# Swap by swap: a nanobody against an NTF2 family protein

The target is a nuclear transport factor 2 (NTF2) family protein from Priestia megaterium.

Target sequence: MNYLPLSIGGFFQFANDNNYKNFMGVFTKDAYVFDEKKKIKGIEAIEKWSENAIFNPNVKFKIKNYTEQGDRITVTVEVDGDFDKTDLPSPLLIDHRFKLRSGKIEELICSETKHITS

Starting nanobody, numbered sequentially along its chain: QVQLVESGGGLVQPGGSLRLSCAASGIINVGLIVGWYRQAPGKQRELVARSQYLVPPIYADSVKGRFTISRDNDKSTVYLQMNSLKPEDTAVYYCNIKYLEVEGGGLAESWGQGTQVTVSS

Structure prediction before any mutation:
Amino acid sequence: MNYLPLSIGGFFQFANDNNYKNFMGVFTKDAYVFDEKKKIKGIEAIEKWSENAIFNPNVKFKIKNYTEQGDRITVTVEVDGDFDKTDLPSPLLIDHRFKLRSGKIEELICSETKHITS
Amino acid sequence: QVQLVESGGGLVQPGGSLRLSCAASGIINVGLIVGWYRQAPGKQRELVARSQYLVPPIYADSVKGRFTISRDNDKSTVYLQMNSLKPEDTAVYYCNIKYLEVEGGGLAESWGQGTQVTVSS
Repeated sequence: MNYLPLSIGGFFQFANDNNYKNFMGVFTKDAYVFDEKKKIKGIEAIEKWSENAIFNPNVKFKIKNYTEQGDRITVTVEVDGDFDKTDLPSPLLIDHRFKLRSGKIEELICSETKHITS
Repeated sequence: QVQLVESGGGLVQPGGSLRLSCAASGIINVGLIVGWYRQAPGKQRELVARSQYLVPPIYADSVKGRFTISRDNDKSTVYLQMNSLKPEDTAVYYCNIKYLEVEGGGLAESWGQGTQVTVSS
């Protein structure tokens, strides 16, 4: 299939649209996010994480690639926004690795995309 | 529930063009996956075009290069531009969206009532 599961597509669509309420609807109640070596568990913590990591800095995503391996889908996105870009690559590429339960995001692991040097 | 209303169908000569519209009502987002399907008499419903935000659209092989799916976020409307129409494009065209309900968080799907497209020489 050449499309993303609805919750994964919604994650990026609602983030880019500043749709805070619908954004939180893509997660299971017991979901967790792993970002910058921190584990963020549960809806309340994830909402605070999204405010700090996505909405307050006006982050916008551009999907570059996605792959499926087992029960996980990895989406590679170009990330831009109102954050300090000192010592960051340009463009900044972040892998978002999703696991779903009943069509909603149960786990999200964010990591900087590894580049194979030319 | 999201209500979908298709329009823009009609009778056209081979080689002509039509633009179908699908307006979604009662919802602040257009939907997560939007698509156009068609069903000719005596045939199964088939996918014509599908679009997902930030993902390249998908087209049936029979319409590639002739049809273009698009959306207008401000009007919660999805379009299908149909160029170089052929008699085999004659069908009822249906709009479909798959979306996440805000309350309850469930996955949902809505279909339009359909609009007739007839390509006749």

All structures and binding effects described here are computed predictions, and none has been measured.

## The CDR3 and CDR2 loops

What happens when G105N gives a glycine in the binder's CDR3 a side chain?

The modelled interaction stays about the same. Gly105 hydrogen-bonds through its backbone to the target's Lys104, whereas asparagine only grazes Lys104 and Ser102, so that bond appears dispensable. The starting nanobody remains the template, the best design so far and the one on which each swap is made.

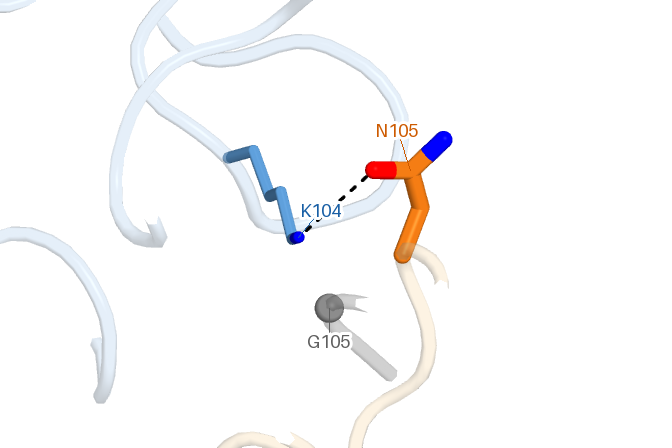
G105N is shown beside the target's Lys104, with the old side chain in gray, the new one in orange and target residues in blue. Here and below, any dashes link polar atoms that lie close in one sampled model; only those that persist from model to model count as bonds in the text.

Does I58M, in CDR2, make a difference?

Predicted binding hardly moves, and the template keeps Ile58. The flexible methionine rests against the target's Asn2, as the branched isoleucine does. Elsewhere, the binder's Tyr53 loses contact with the target's Phe12, at no evident cost.

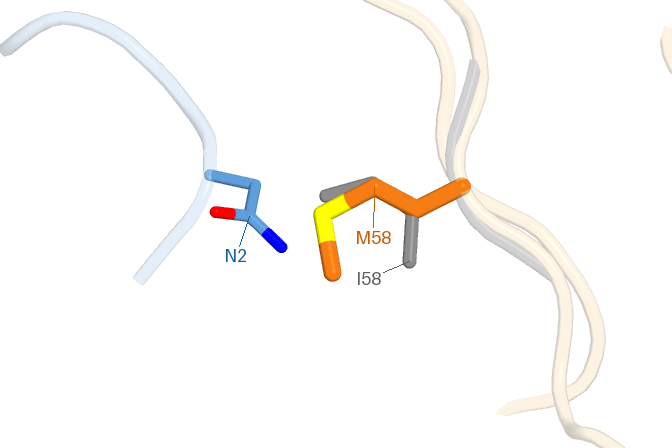
I58M is shown with the target's Asn2.

How does an aromatic ring fare in the same loop, with L54F?

The modelled interaction gets weaker. Leu54 lies against the target's Ile63, but the phenylalanine design cannot be placed on the target with confidence. The rigid ring may be too bulky for this spot, though there are no reliable contacts to confirm it. The swap is dropped.

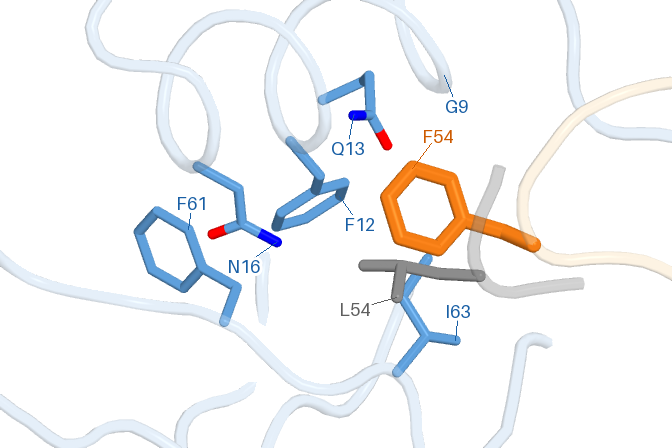
L54F is shown among the target's Gly9, Phe12, Gln13, Asn16, Phe61 and Ile63.

## CDR1 and the target's N-terminal stretch

What comes of shortening a CDR1 side chain with I28V?

Modelled binding is essentially unchanged, and the template stands. Ile28 only brushes the target's Asn22, and valine makes no lasting contact, so there is probably little to lose at this edge of the interface.

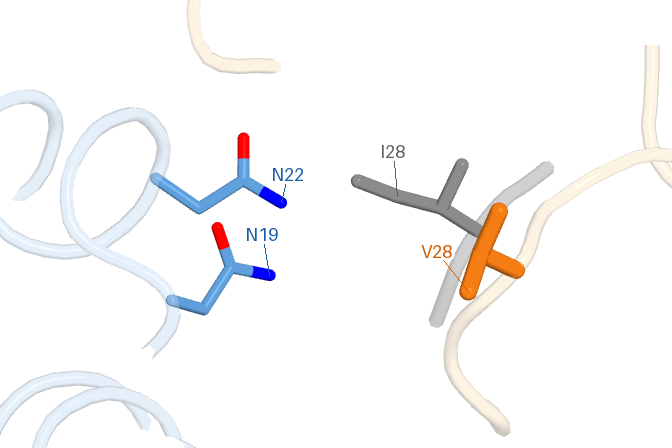
I28V is shown with the target's Asn19 and Asn22.

And I33P, further along CDR1?

This design's modelled interaction is far weaker, so Ile33 stays. The isoleucine nestles against the target's Tyr3 and Leu6, while proline leaves the arrangement of the complex uncertain. Proline restricts the backbone, lacks an amide hydrogen and has less reach, any of which could disturb this hydrophobic contact.

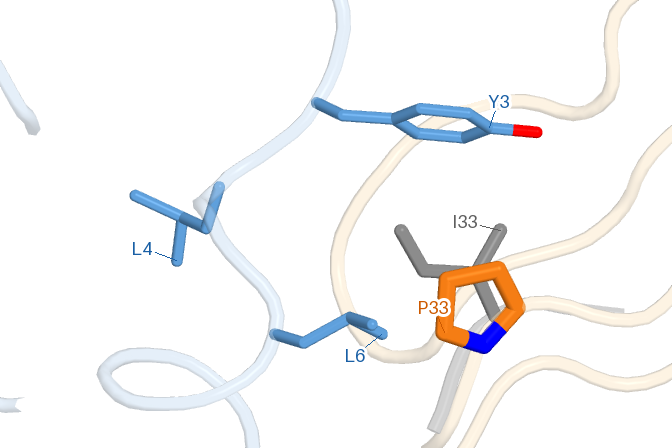
I33P is shown with the target's Tyr3, Leu4 and Leu6.

What if I58H puts a polar ring in CDR2?

The modelled interaction holds level, and the template is kept. Ile58 leans on the target's Asn2, which histidine only skims. Taken with the methionine design, this suggests that little depends on the exact side chain here.

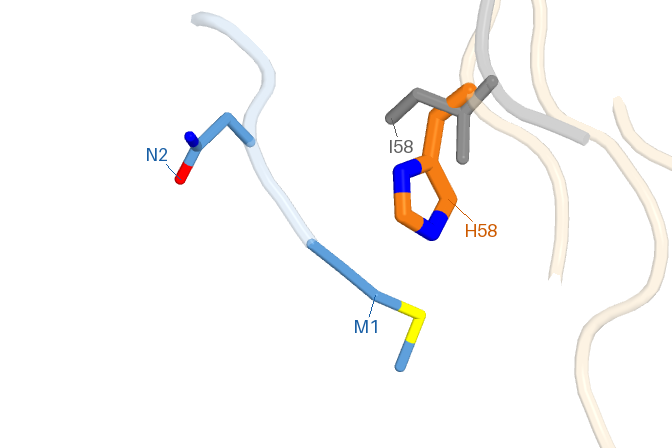
I58H is shown with the target's Met1 and Asn2.

How does the binder respond to L107D, which trades a hydrophobic CDR3 residue for an acid?

The modelled interaction gets far stronger, and this design becomes the template. Aspartate sits against the target's Leu6, as leucine did. The new contacts appear in CDR1, where the backbone of the binder's Gly31 now hydrogen-bonds to the target's Gln13, and the binder's Leu32 also reaches Gln13. Aspartate forms no salt bridge with the target, so the benefit may be indirect, perhaps through a better seating of CDR1.

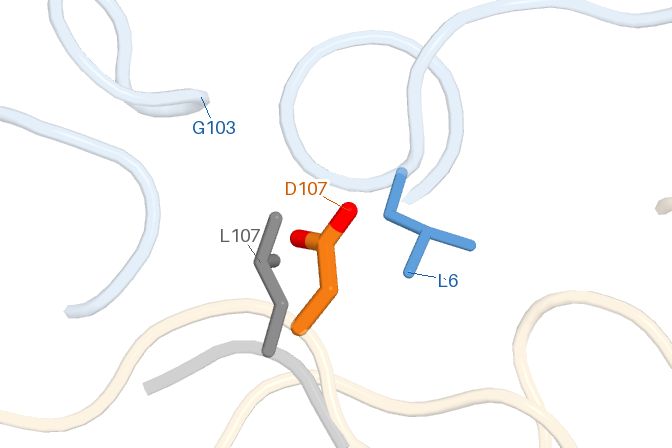
L107D is shown with the target's Leu6 and Gly103.

With Asp107 in place, what does Q52F do in CDR2?

It leaves the modelled interaction far weaker and is discarded. Gln52 both rests on the target's Leu4 and hydrogen-bonds to its backbone. With phenylalanine, no dependable structure of the complex emerges. The ring cannot supply that bond and needs more room, and either could account for the loss.

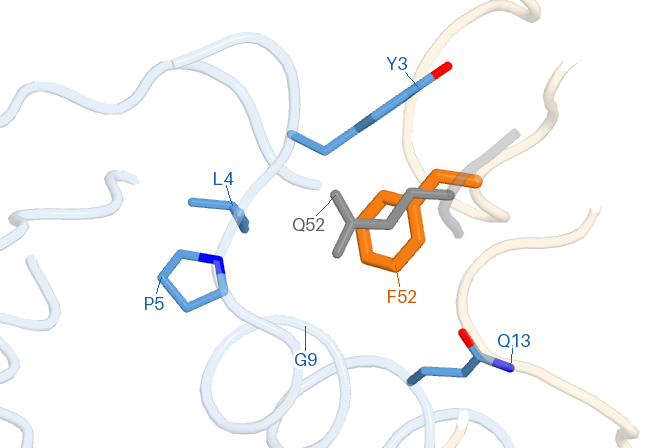
Q52F is shown among the target's Tyr3, Leu4, Pro5, Gly9 and Gln13.

## The target's Gln13 helix and the nearby strand

What is the effect of Y53L, an aliphatic side chain in place of an aromatic one in CDR2?

Predicted binding weakens, so the template keeps its tyrosine. Tyr53 spreads across the target's Phe12, Gln13 and Asn16 and hydrogen-bonds to Asn16, while leucine retains only the Gln13 contact.

The binder's Leu54 picks up the target's Phe12, but its Leu100 parts from the target's Leu6, and the backbone bonds from its Gly31 and Gly105 to the target's Gln13 and Lys104 disappear. The broad ring and its hydroxyl may therefore help position the other loops too.

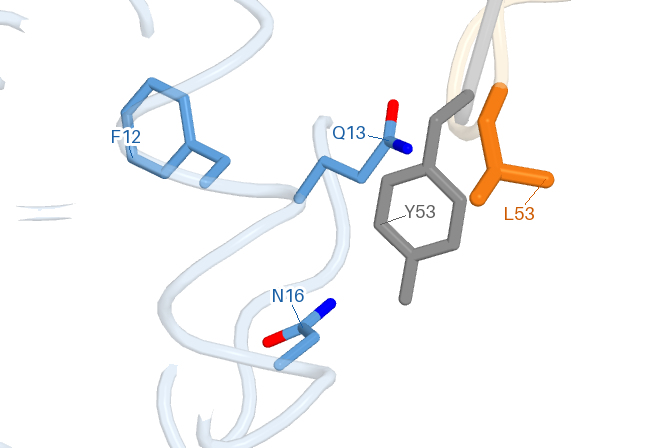
Y53L is shown with the target's Phe12, Gln13 and Asn16.

How does L32H, in CDR1, play out?

A far weaker modelled interaction results, and Leu32 is retained. The leucine fits against the target's Leu6, Gly10, Gln13 and Phe14, whereas the histidine design has no trustworthy placement. A glycine in a helix leaves a shallow hollow, and with hydrophobic neighbours this one plausibly suits leucine better than a polar ring.

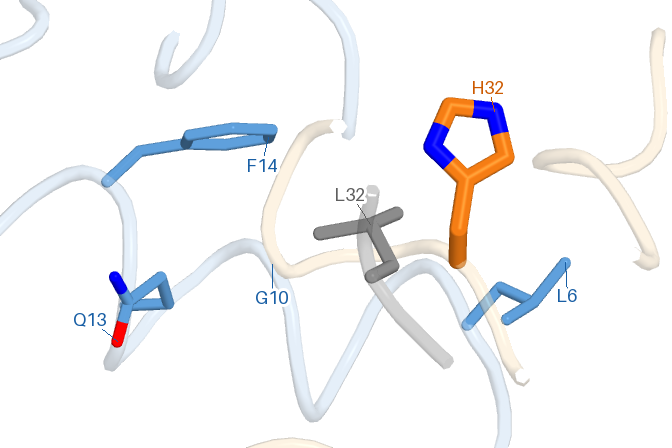
L32H is shown with the target's Leu6, Gly10, Gln13 and Phe14.

What does L54Q do at the CDR2 position where phenylalanine was tried?

It makes the modelled interaction far stronger and joins L107D in the template. Glutamine preserves leucine's contact with the target's Ile63 and adds hydrogen bonds to the backbone of Phe61 and Ile63. The bond from the binder's Gly105 to the target's Lys104 is lost.

An amide can both donate and accept hydrogen bonds, which suits the exposed backbone of a strand. That pairing probably explains the gain, since neither a leucine nor a phenylalanine side chain can offer it.

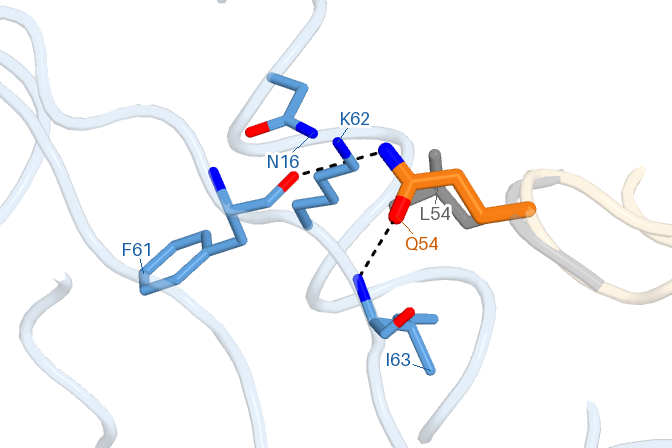
L54Q is shown with the target's Asn16, Phe61, Lys62 and Ile63.

## Around the target's Leu6

Does moving a side-chain branch matter, as in the CDR3 swap L100I?

The modelled interaction is much as before, and the swap is not carried forward. Leu100 touches the target's Leu6, Ser7 and Val26. Isoleucine holds on to Leu6 and Ser7, which suggests that the Val26 contact contributes little.

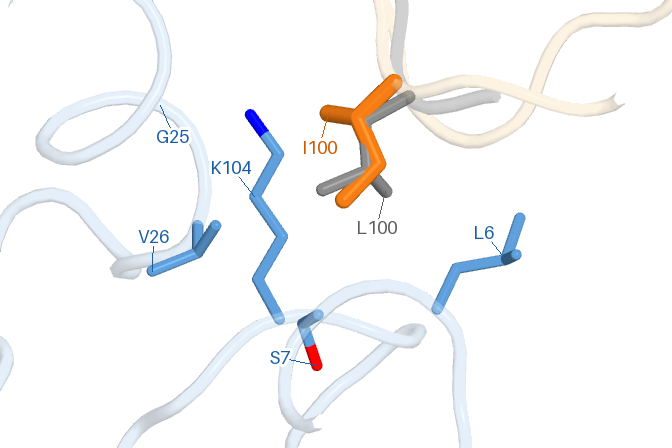
L100I is shown with the target's Leu6, Ser7, Gly25, Val26 and Lys104.

What follows when I33W brings a much larger side chain into CDR1?

The modelled interaction gets far weaker, and the template keeps Ile33. Like isoleucine, tryptophan lies against the target's Tyr3 and Leu6, and it even adds a hydrogen bond to the backbone of Leu4, so the contacts do not explain the loss. Fitting the large ring may impose strain. Together with the proline result, this points to a position sensitive to shape.

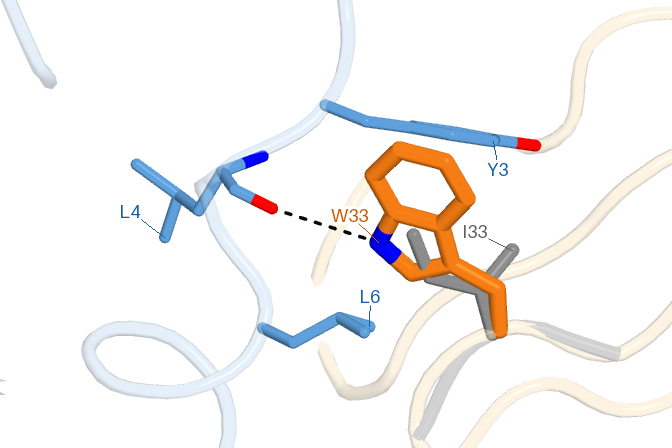
I33W is shown with the target's Tyr3, Leu4 and Leu6.

## Along the CDR1 and CDR2 backbones

What does a single added methyl group, G31A, do in CDR1?

The modelled interaction gets stronger, and the template now carries G31A/L54Q/L107D. Alanine makes the same backbone hydrogen bond to the target's Gln13 as glycine did, so no new contact accounts for the gain. One possibility is that the less flexible alanine steadies the loop in its bound shape.

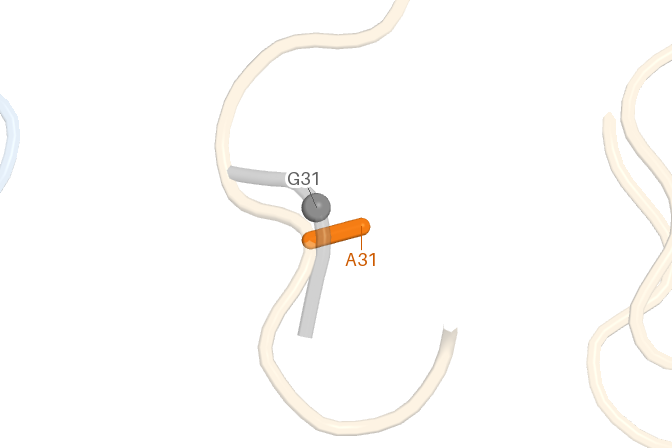
G31A is shown alone, as no target residue is close enough to be drawn.

How about restricting the CDR2 backbone with Y53P?

Modelled binding comes out weaker, and the swap is set aside. Proline touches only the target's Gln13, giving up tyrosine's contacts with Phe12 and Asn16 and its hydrogen bond to Asn16. Leucine forfeits the same ones, which supports the inference that this position needs tyrosine's reach, its hydroxyl or both.

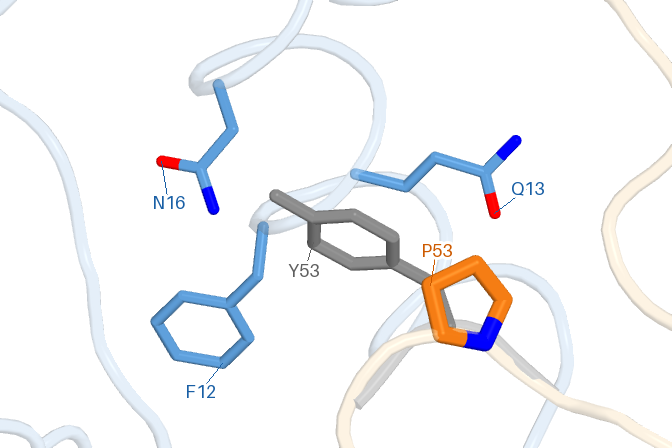
Y53P is shown with the target's Phe12, Gln13 and Asn16.

## CDR3 and the target's lysines

What is the result of adding a negative charge to CDR3 with V102E?

The modelled interaction shows no real change, so the template keeps Val102. Valine makes only glancing contact with the target's Lys104, while glutamate forms a salt bridge with the target's Lys21. Charged groups must shed water and lose mobility to pair up, which may cancel the attraction here.

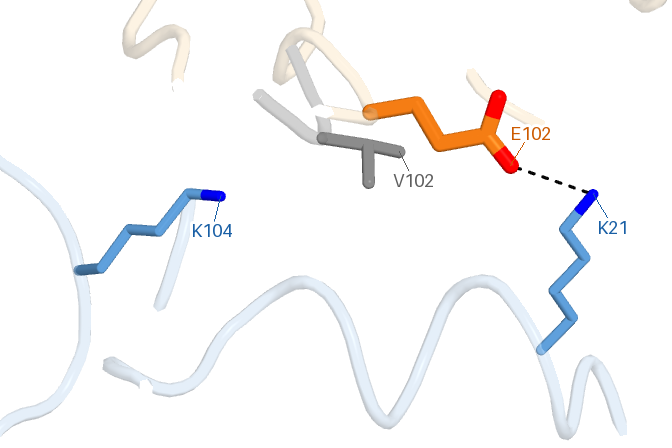
V102E is shown with the target's Lys21 and Lys104.

## The whole interface

The best design overall is G31A/L54Q/L107D. Its modelled interaction is far stronger than that of the starting nanobody, and its interface is predicted with confidence.

Final sequence: QVQLVESGGGLVQPGGSLRLSCAASGIINVALIVGWYRQAPGKQRELVARSQYQVPPIYADSVKGRFTISRDNDKSTVYLQMNSLKPEDTAVYYCNIKYLEVEGGGDAESWGQGTQVTVSS

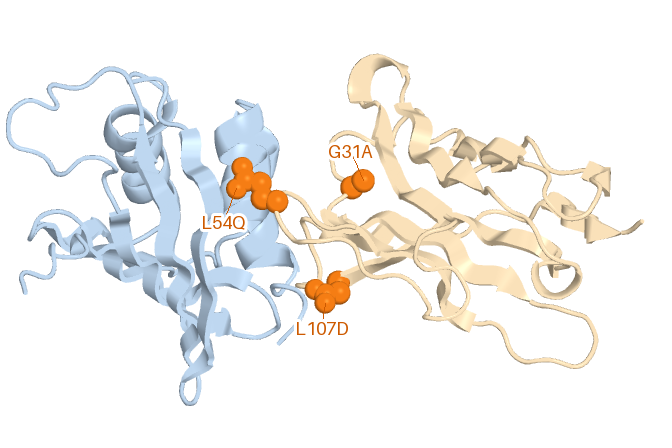
The whole final complex is shown with the target in pale blue, the binder in pale orange and the side chains changed by G31A/L54Q/L107D as orange spheres.

The predictions favor a binder that combines compact hydrophobic side chains in CDR1 with hydrogen-bonding ones in CDR2. In CDR1, Leu32 covers the target's helix around Gly10, and Ile33 meets the target's Tyr3 and Leu6. In CDR2, amides pair with the target's backbone, Gln52 at Leu4 and Gln54 at Phe61 and Ile63. Between them, Tyr53 spans the target's Phe12, Gln13 and Asn16.

They also favor aspartate over leucine at binder position 107 and alanine over glycine at 31, possibly for their effects on loop placement. Binder positions 28, 58, 100, 102 and 105 tolerate the swaps tried but show no predicted gain, even with a new salt bridge.

The predicted liabilities in the binder are histidine at 32, proline or tryptophan at 33, phenylalanine at 52 or 54, and leucine or proline at 53. Where this target offers its backbone to CDR2, the predictions favor an amide that can pair with it over added hydrophobic bulk.